Mutations in a nanobody designed against epoxide hydrolase EphG

The target is epoxide hydrolase EphG from Mycobacteriales: MTELTQTSTDNIRTVEGFLSALQDADYEAANAALDDHLVYQNVGLPTIRGRSRAMRLFRQMDGRMGFEVKIHRAAADGAAVLTERTDALILGPLRIQFWVCGVFEVHDGRITLWRDYFDFYDMTKALLRGVAGAVIPALKARM

The starting binder is a nanobody, numbered sequentially along its chain: QVQLQESGGGLVQAGGSLRLSCAASGNSYSLRRMGWYRQAPGKEREFVAAIVSSGNTDYADSVKGRFTISRDNAKNTVYLQMNSLKPEDTAVYYCASGYDLYWGQGTQVTVSS

Predicted complex (target, then binder):
Amino acid sequence: MTELTQTSTDNIRTVEGFLSALQDADYEAANAALDDHLVYQNVGLPTIRGRSRAMRLFRQMDGRMGFEVKIHRAAADGAAVLTERTDALILGPLRIQFWVCGVFEVHDGRITLWRDYFDFYDMTKALLRGVAGAVIPALKARM
Amino acid sequence: QVQLQESGGGLVQAGGSLRLSCAASGNSYSLRRMGWYRQAPGKEREFVAAIVSSGNTDYADSVKGRFTISRDNAKNTVYLQMNSLKPEDTAVYYCASGYDLYWGQGTQVTVSS
């Protein structure tokens, strides 16, 4: 019981640390948190397999697009870590902010799965708000 | 539209110290990761040090323990404190932001024996 509770807490911290590392552009820390055989999924889009492939994507976004994350809740169920978040993708004046639920799996202190669920209709509204906020700053989403 | 301006280069004796500065402007997300690279004559540009907005740092093995990178987020300025300088540290030092996406014009550091 105590060991399982400690492992669950450690897994949540691993996920929180990884998302924070991406937000801060700390790609060395982000890479260290990922398993070699990472499966990265945005449901509805093609799967990215392999840590190297995922990290190449994240590094290519650096300087071109910002990432912000606010974790509202996190819970563990064994190796799985469930998160309710608000994420934002930022490209110049464009801010696309949306709801996300994500499932991570953590094994031996490394993330083996990152699967995000988000609604495409909500994403469309987030994009429209982003465009409006790029023209009229008072309309920008905030966390 | 990131602008990076290096300063603080110069001539220094071996064993001496020098402090480089990089004043930056641009979107905040473009300035989250900042760092220093250097290029010696006849050699490829090499990584020296990086710092992220949280304050975490990374260093090349050749400069660990001698160089310290820091930043002042309020001024958007990154510093490289270079101690125990050696002639092999002679190079043009470039400030960079992003994952080497944006570069300054460089500042010369010359370490004489």

All structures and outcomes described here come from computational prediction, not from measurement.

The G98→P mutant, altered in the binder's CDR3, shows reduced predicted binding to the target. G98 lies at the edge of contact with target loop residues D62 and G63, and with proline in its place the complex cannot be modelled reliably. Proline adds bulk and restricts the backbone, either of which could disturb CDR3 here.

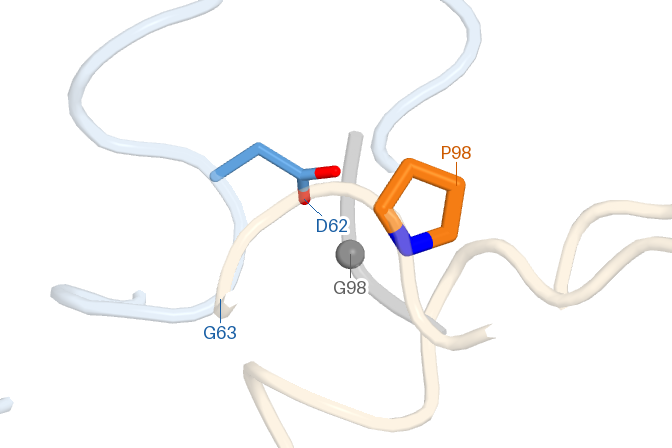
G98→P laid onto the baseline pose near target D62 and G63, with the old side chain gray, the new one orange and target residues blue. Dashes in these pictures mark polar contacts in a single prediction; some don't hold up in repeat predictions, and the text doesn't count them.

For N27→K in CDR1, the prediction is a gain in affinity. The asparagine has no persistent contact with the target, whereas the longer lysine just reaches target G92. That extra reach may help, although so light a contact is an incomplete explanation. This mutant becomes the baseline.

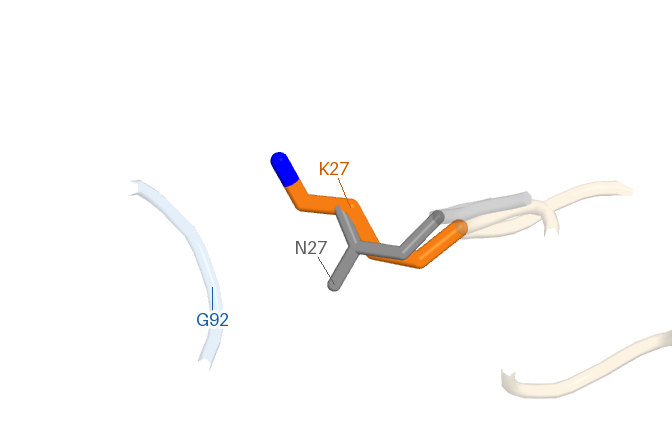
N27→K beside target G92.

Compared with the baseline, S30→E in CDR1 is predicted to bind more strongly. Serine rests against target G63 and hydrogen-bonds to its backbone, while glutamate only grazes it. Elsewhere in the binder, K27 settles against target G92 and Y102 gains a hydrogen bond to the G63 backbone. The benefit therefore seems to come from these adjustments more than from the glutamate's own contacts. E30 is carried forward.

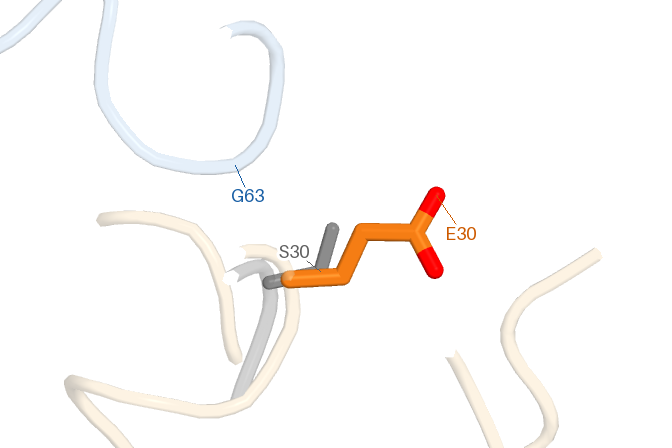
S30→E beside target G63.

The next mutant carries R33→V in CDR1 and is predicted to bind far more weakly than the baseline. R33 forms a salt bridge with target E28, lies against Y27 and hydrogen-bonds to the backbone of A25. A short, nonpolar valine can supply neither the charge nor the side-chain hydrogen bond, which probably explains why no dependable binding mode emerges. R33 stays.

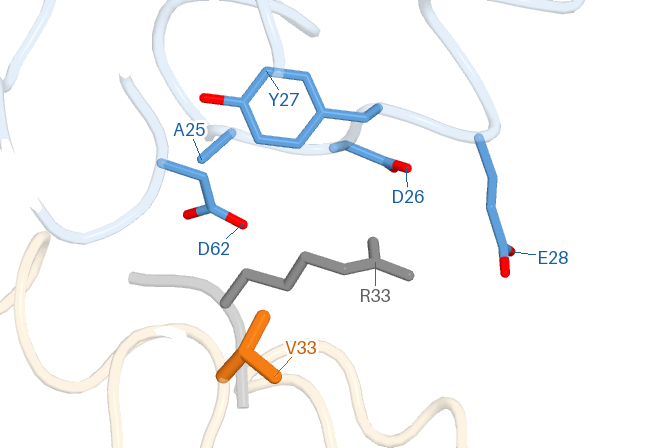
R33→V with target A25, D26, Y27, E28 and D62.

If D58→N is introduced into CDR2, binding is expected to improve. The aspartate sits against target E28, placing like charges close together. Asparagine keeps nearly the same shape, removes the charge and offers an amide that hydrogen-bonds to E28, so a likely repulsion gives way to a favorable contact. Binder R32 also gains a hydrogen bond to target Y27. The baseline now includes N58.

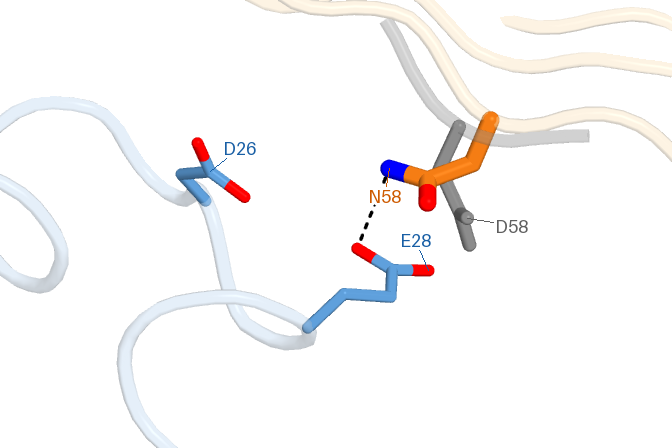
D58→N with target D26 and E28.

The Y29→K mutant, changed in CDR1, shows greatly reduced binding in the prediction. Y29 lies across target G63, R64, M65, G66, I90 and G92 and hydrogen-bonds to the G92 backbone. This glycine-rich surface leaves main chain exposed, which plausibly suits a flat ring. With a flexible, charged lysine, the binder has no well-defined position on the target.

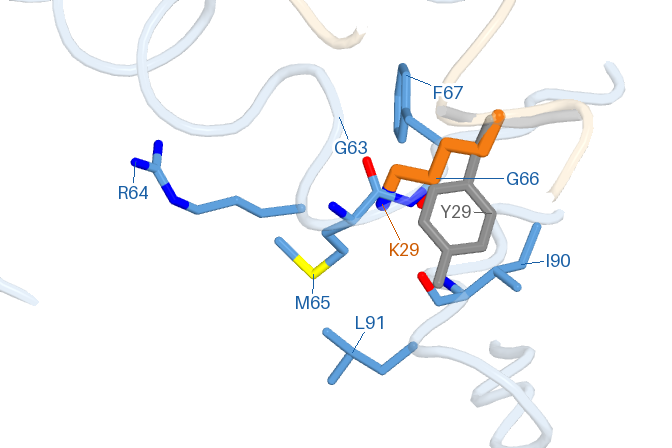
Y29→K laid onto the baseline pose among target G63 to F67, I90 and L91.

For S54→N in CDR2, the likely result is a large loss of predicted affinity. The serine only brushes target D24, yet the asparagine mutant yields no trustworthy model of the complex. The contacts do not explain a loss this large, though the bigger side chain might crowd the helix or alter the CDR2 turn. S54 is retained.

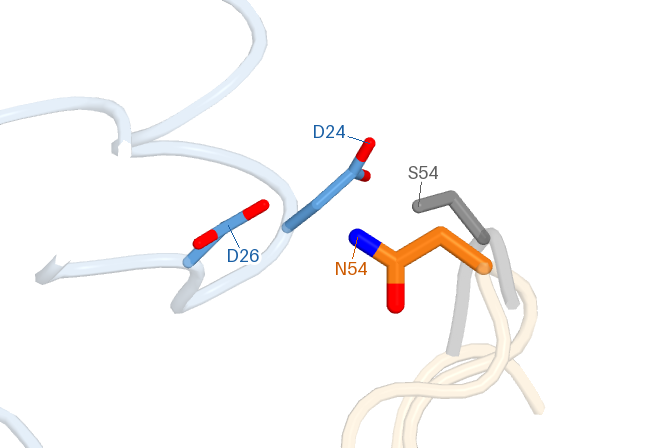
S54→N near target D24 and D26.

Against the baseline, Y29→N is computed to be far weaker. Asparagine can form hydrogen bonds, but it is probably too short to cover the stretch from target G63 to G66 and also reach G92 as tyrosine does. The placement of the binder becomes uncertain, suggesting that polarity alone is insufficient here.

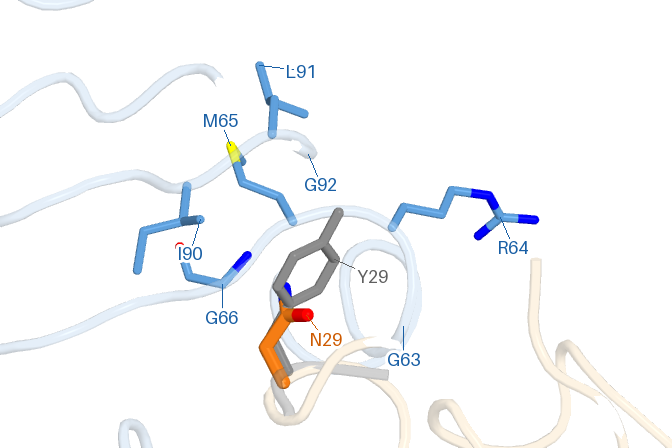
Y29→N laid onto the baseline pose among target G63 to G66 and I90 to G92.

The mutant with Y29→F is predicted to bind much more weakly than the baseline. Phenylalanine preserves the ring and removes only the hydroxyl, yet the complex is no longer modelled with confidence. This points to the hydroxyl, and its hydrogen bond to the target G92 backbone, as an important part of what tyrosine provides.

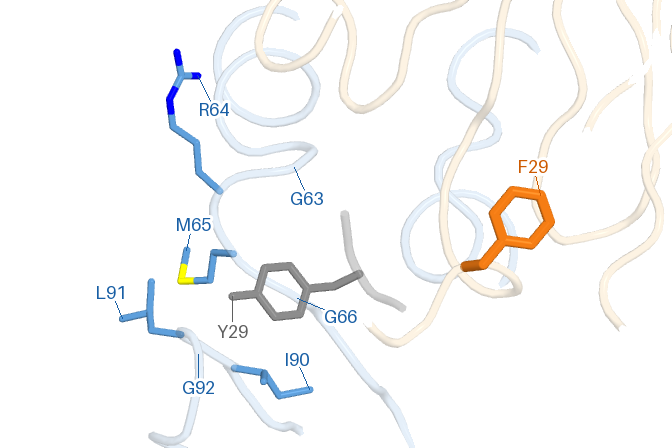
Y29→F laid onto the baseline pose among target G63 to G66 and I90 to G92.

If G98→N is introduced, binding is expected to weaken sharply. The glycine's faint contact with target D62 and G63 gives way to an unresolved binding mode. Since proline is also unfavorable, the position may need either the small size of glycine or its backbone freedom. G98 remains.

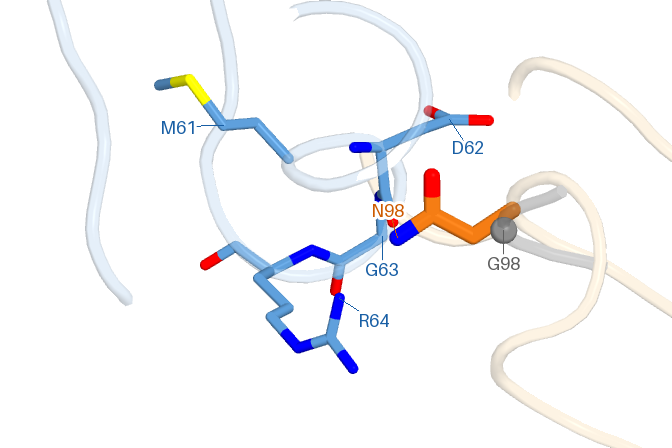
G98→N laid onto the baseline pose near target M61, D62, G63 and R64.

The mutant combining S28→T in CDR1 with Y99→G and D100→G in CDR3 shows improved predicted binding. Binder positions 28 and 100 make no lasting target contact before or after. Y99 lies against target Y27, R59 and D62; glycine gives up that packing but keeps the backbone hydrogen bond to D62.

Binder R32 also shifts, leaving target A25 and its hydrogen bonds to Y27 and the L22 backbone. It now rests against D24, hydrogen-bonds to the F67 backbone and forms a salt bridge with E68. A less bulky CDR3 may permit this arrangement, but no individual mutation can be credited. All three enter the baseline.

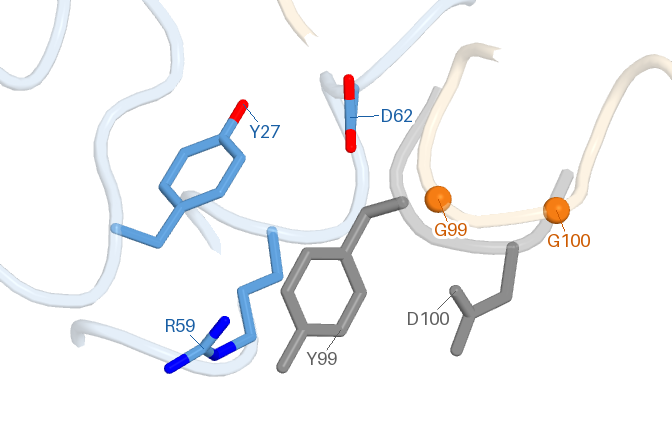
Y99→G and D100→G with target Y27, R59 and D62.

For R32→N, N58→R and G98→K together, the prediction is a large loss of affinity. In the baseline, R32 bridges the backbones of target Q23 and F67 and pairs with E68, N58 hydrogen-bonds to E28, and G98 skims D62 and G63. The mutant cannot be placed reliably. Losing the reach and charge of R32 is a plausible cause, as is replacing G98, but the effects cannot be separated, and the value of arginine at 58 remains unknown. None is kept.

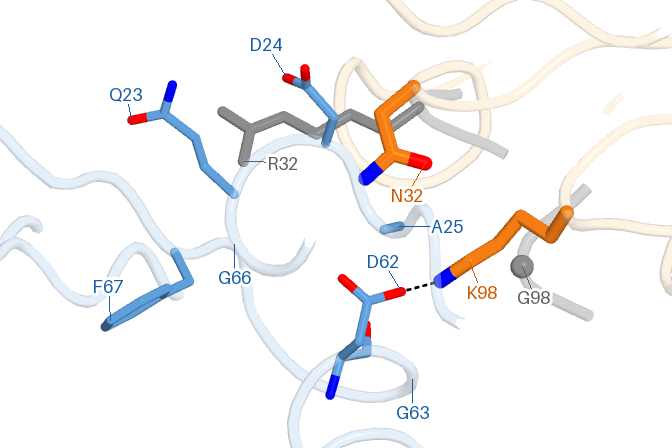
R32→N and G98→K with target Q23, D24, A25, D62, G63, G66 and F67.

Relative to the baseline, Y29→R is far weaker in predicted binding. Arginine has length, a planar tip and hydrogen-bond donors, but gives no convincing complex. It apparently cannot reproduce the rigid ring and hydroxyl that span target G63 to G66, I90 and G92, and its charge may be unwelcome near target R64.

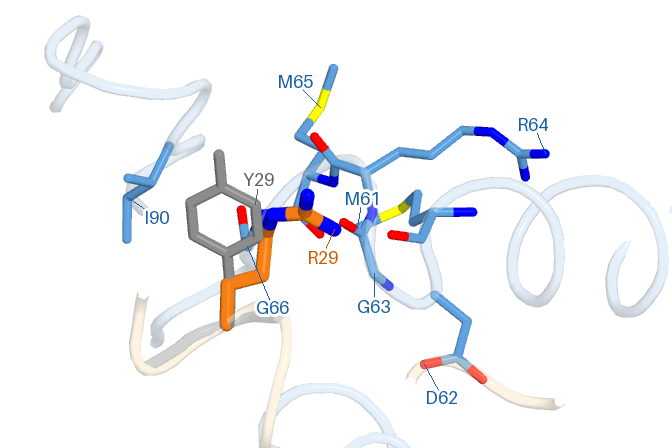
Y29→R laid onto the baseline pose among target M61 to G66 and I90.

The N58→T mutant is predicted to bind about as strongly as the baseline. Threonine remains against target E28 but lacks the hydrogen bond made by asparagine. This suggests that the earlier gain at position 58 owes more to removing the negative charge than to forming that bond. The baseline keeps N58.

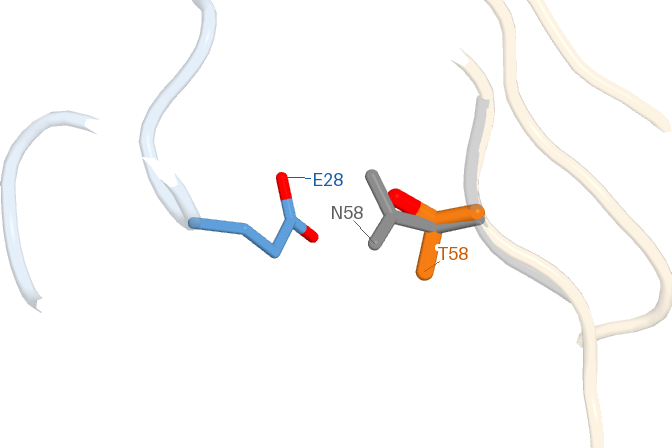
N58→T beside target E28.

If Y102→L is introduced into CDR3, binding is expected to weaken. Tyrosine lies against target G63 and hydrogen-bonds to its backbone, whereas the shorter leucine, with no polar group, makes no sustained contact. Losing both interactions probably accounts for the decline, and Y102 is retained.

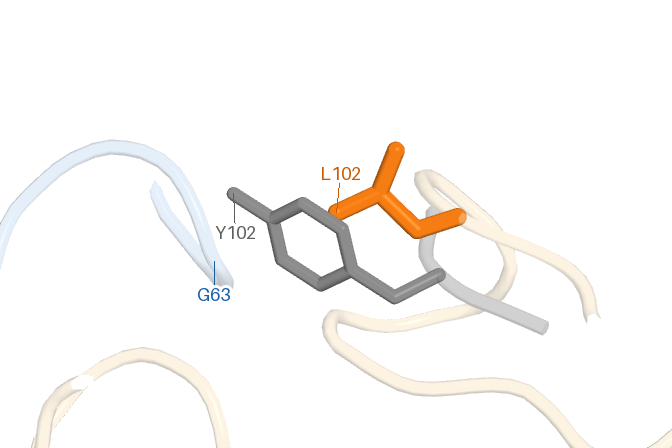
Y102→L beside target G63.

The Y29→L mutant shows a large reduction in predicted binding. Leucine still touches target M65 and G66 but loses G63, R64, I90 and G92, including the hydrogen bond. The effect spreads along CDR1: binder K27 leaves G92, and R32 loses its hydrogen bond to F67 and its salt bridge with E68. Tyrosine thus appears to hold its neighbors in place as well as making its own contacts.

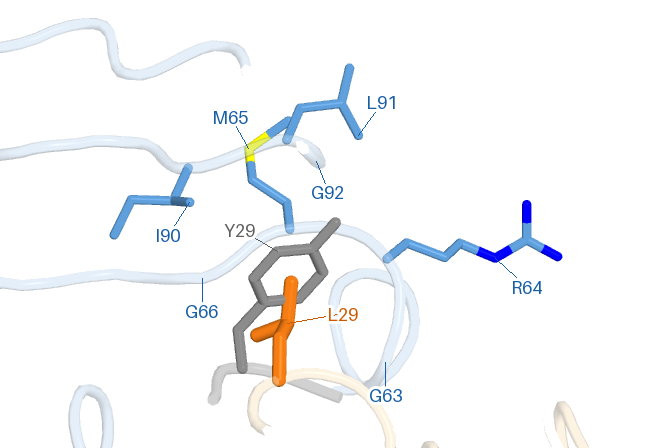
Y29→L among target G63 to G66 and I90 to G92.

For S53→T in CDR2, the prediction is no real difference in affinity. Serine makes only glancing contact with target D24, and threonine makes no consistent contact, so little seems to be at stake. The baseline is unchanged.

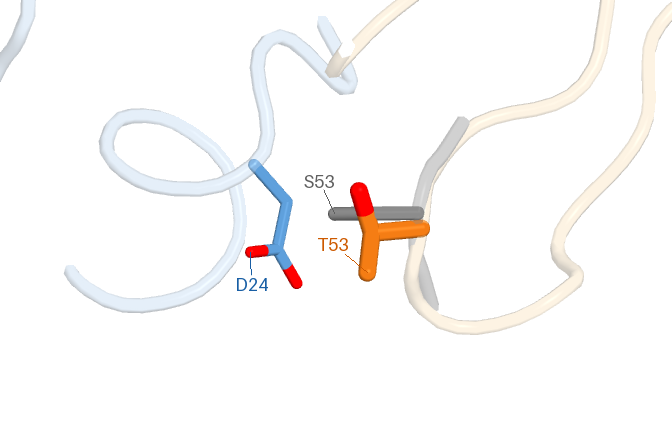
S53→T near target D24.

The best design overall carries N27→K, S28→T, S30→E, D58→N, Y99→G and D100→G. Its interface is modelled with confidence, and it is predicted to bind far better than the starting nanobody.

Its sequence is: QVQLQESGGGLVQAGGSLRLSCAASGKTYELRRMGWYRQAPGKEREFVAAIVSSGNTNYADSVKGRFTISRDNAKNTVYLQMNSLKPEDTAVYYCASGGGLYWGQGTQVTVSS

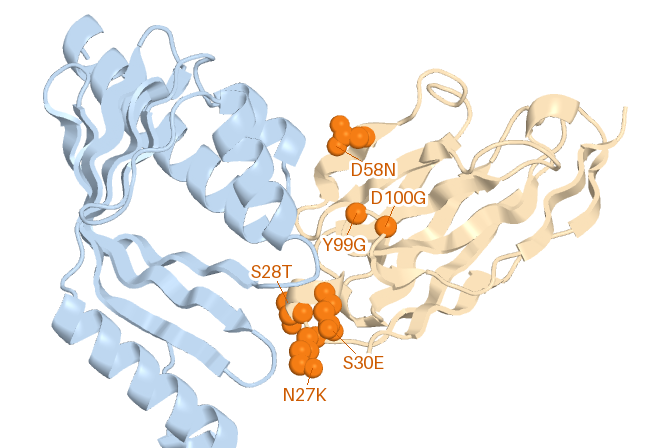
The final complex, with the target pale blue, the binder pale orange and side chains that differ from the start shown as orange spheres.

The predictions favor a binder that engages both the exposed backbone and the acidic side chains of this site. The clearest requirement is tyrosine at binder position 29, with its ring across target G63 to G66 and I90 and its hydroxyl available to G92. Lysine, asparagine, phenylalanine, arginine and leucine all fall far short there. Binder K27 adds contact with G92, while Y102 is preferred to leucine against the G63 backbone, with L101 lying alongside on G63 and R64. Glutamate is favored over serine at binder position 30, apparently indirectly.

The acidic residues are best met by long, positive side chains and neutral polar ones. Binder R33 pairs with target E28, and R32 pairs with E68 while holding the Q23 and F67 backbones, although R32 is never mutated alone. Binder V52 and N56, which are untested, meet target D26. Position 58 favors a neutral residue such as asparagine or threonine over aspartate next to E28, and position 99 can hold target D62 through its backbone without a large side chain. The predictions argue against shortening R33 to valine, replacing G98 or enlarging S54 to asparagine; the last two show that a residue with little target contact is not necessarily free to change.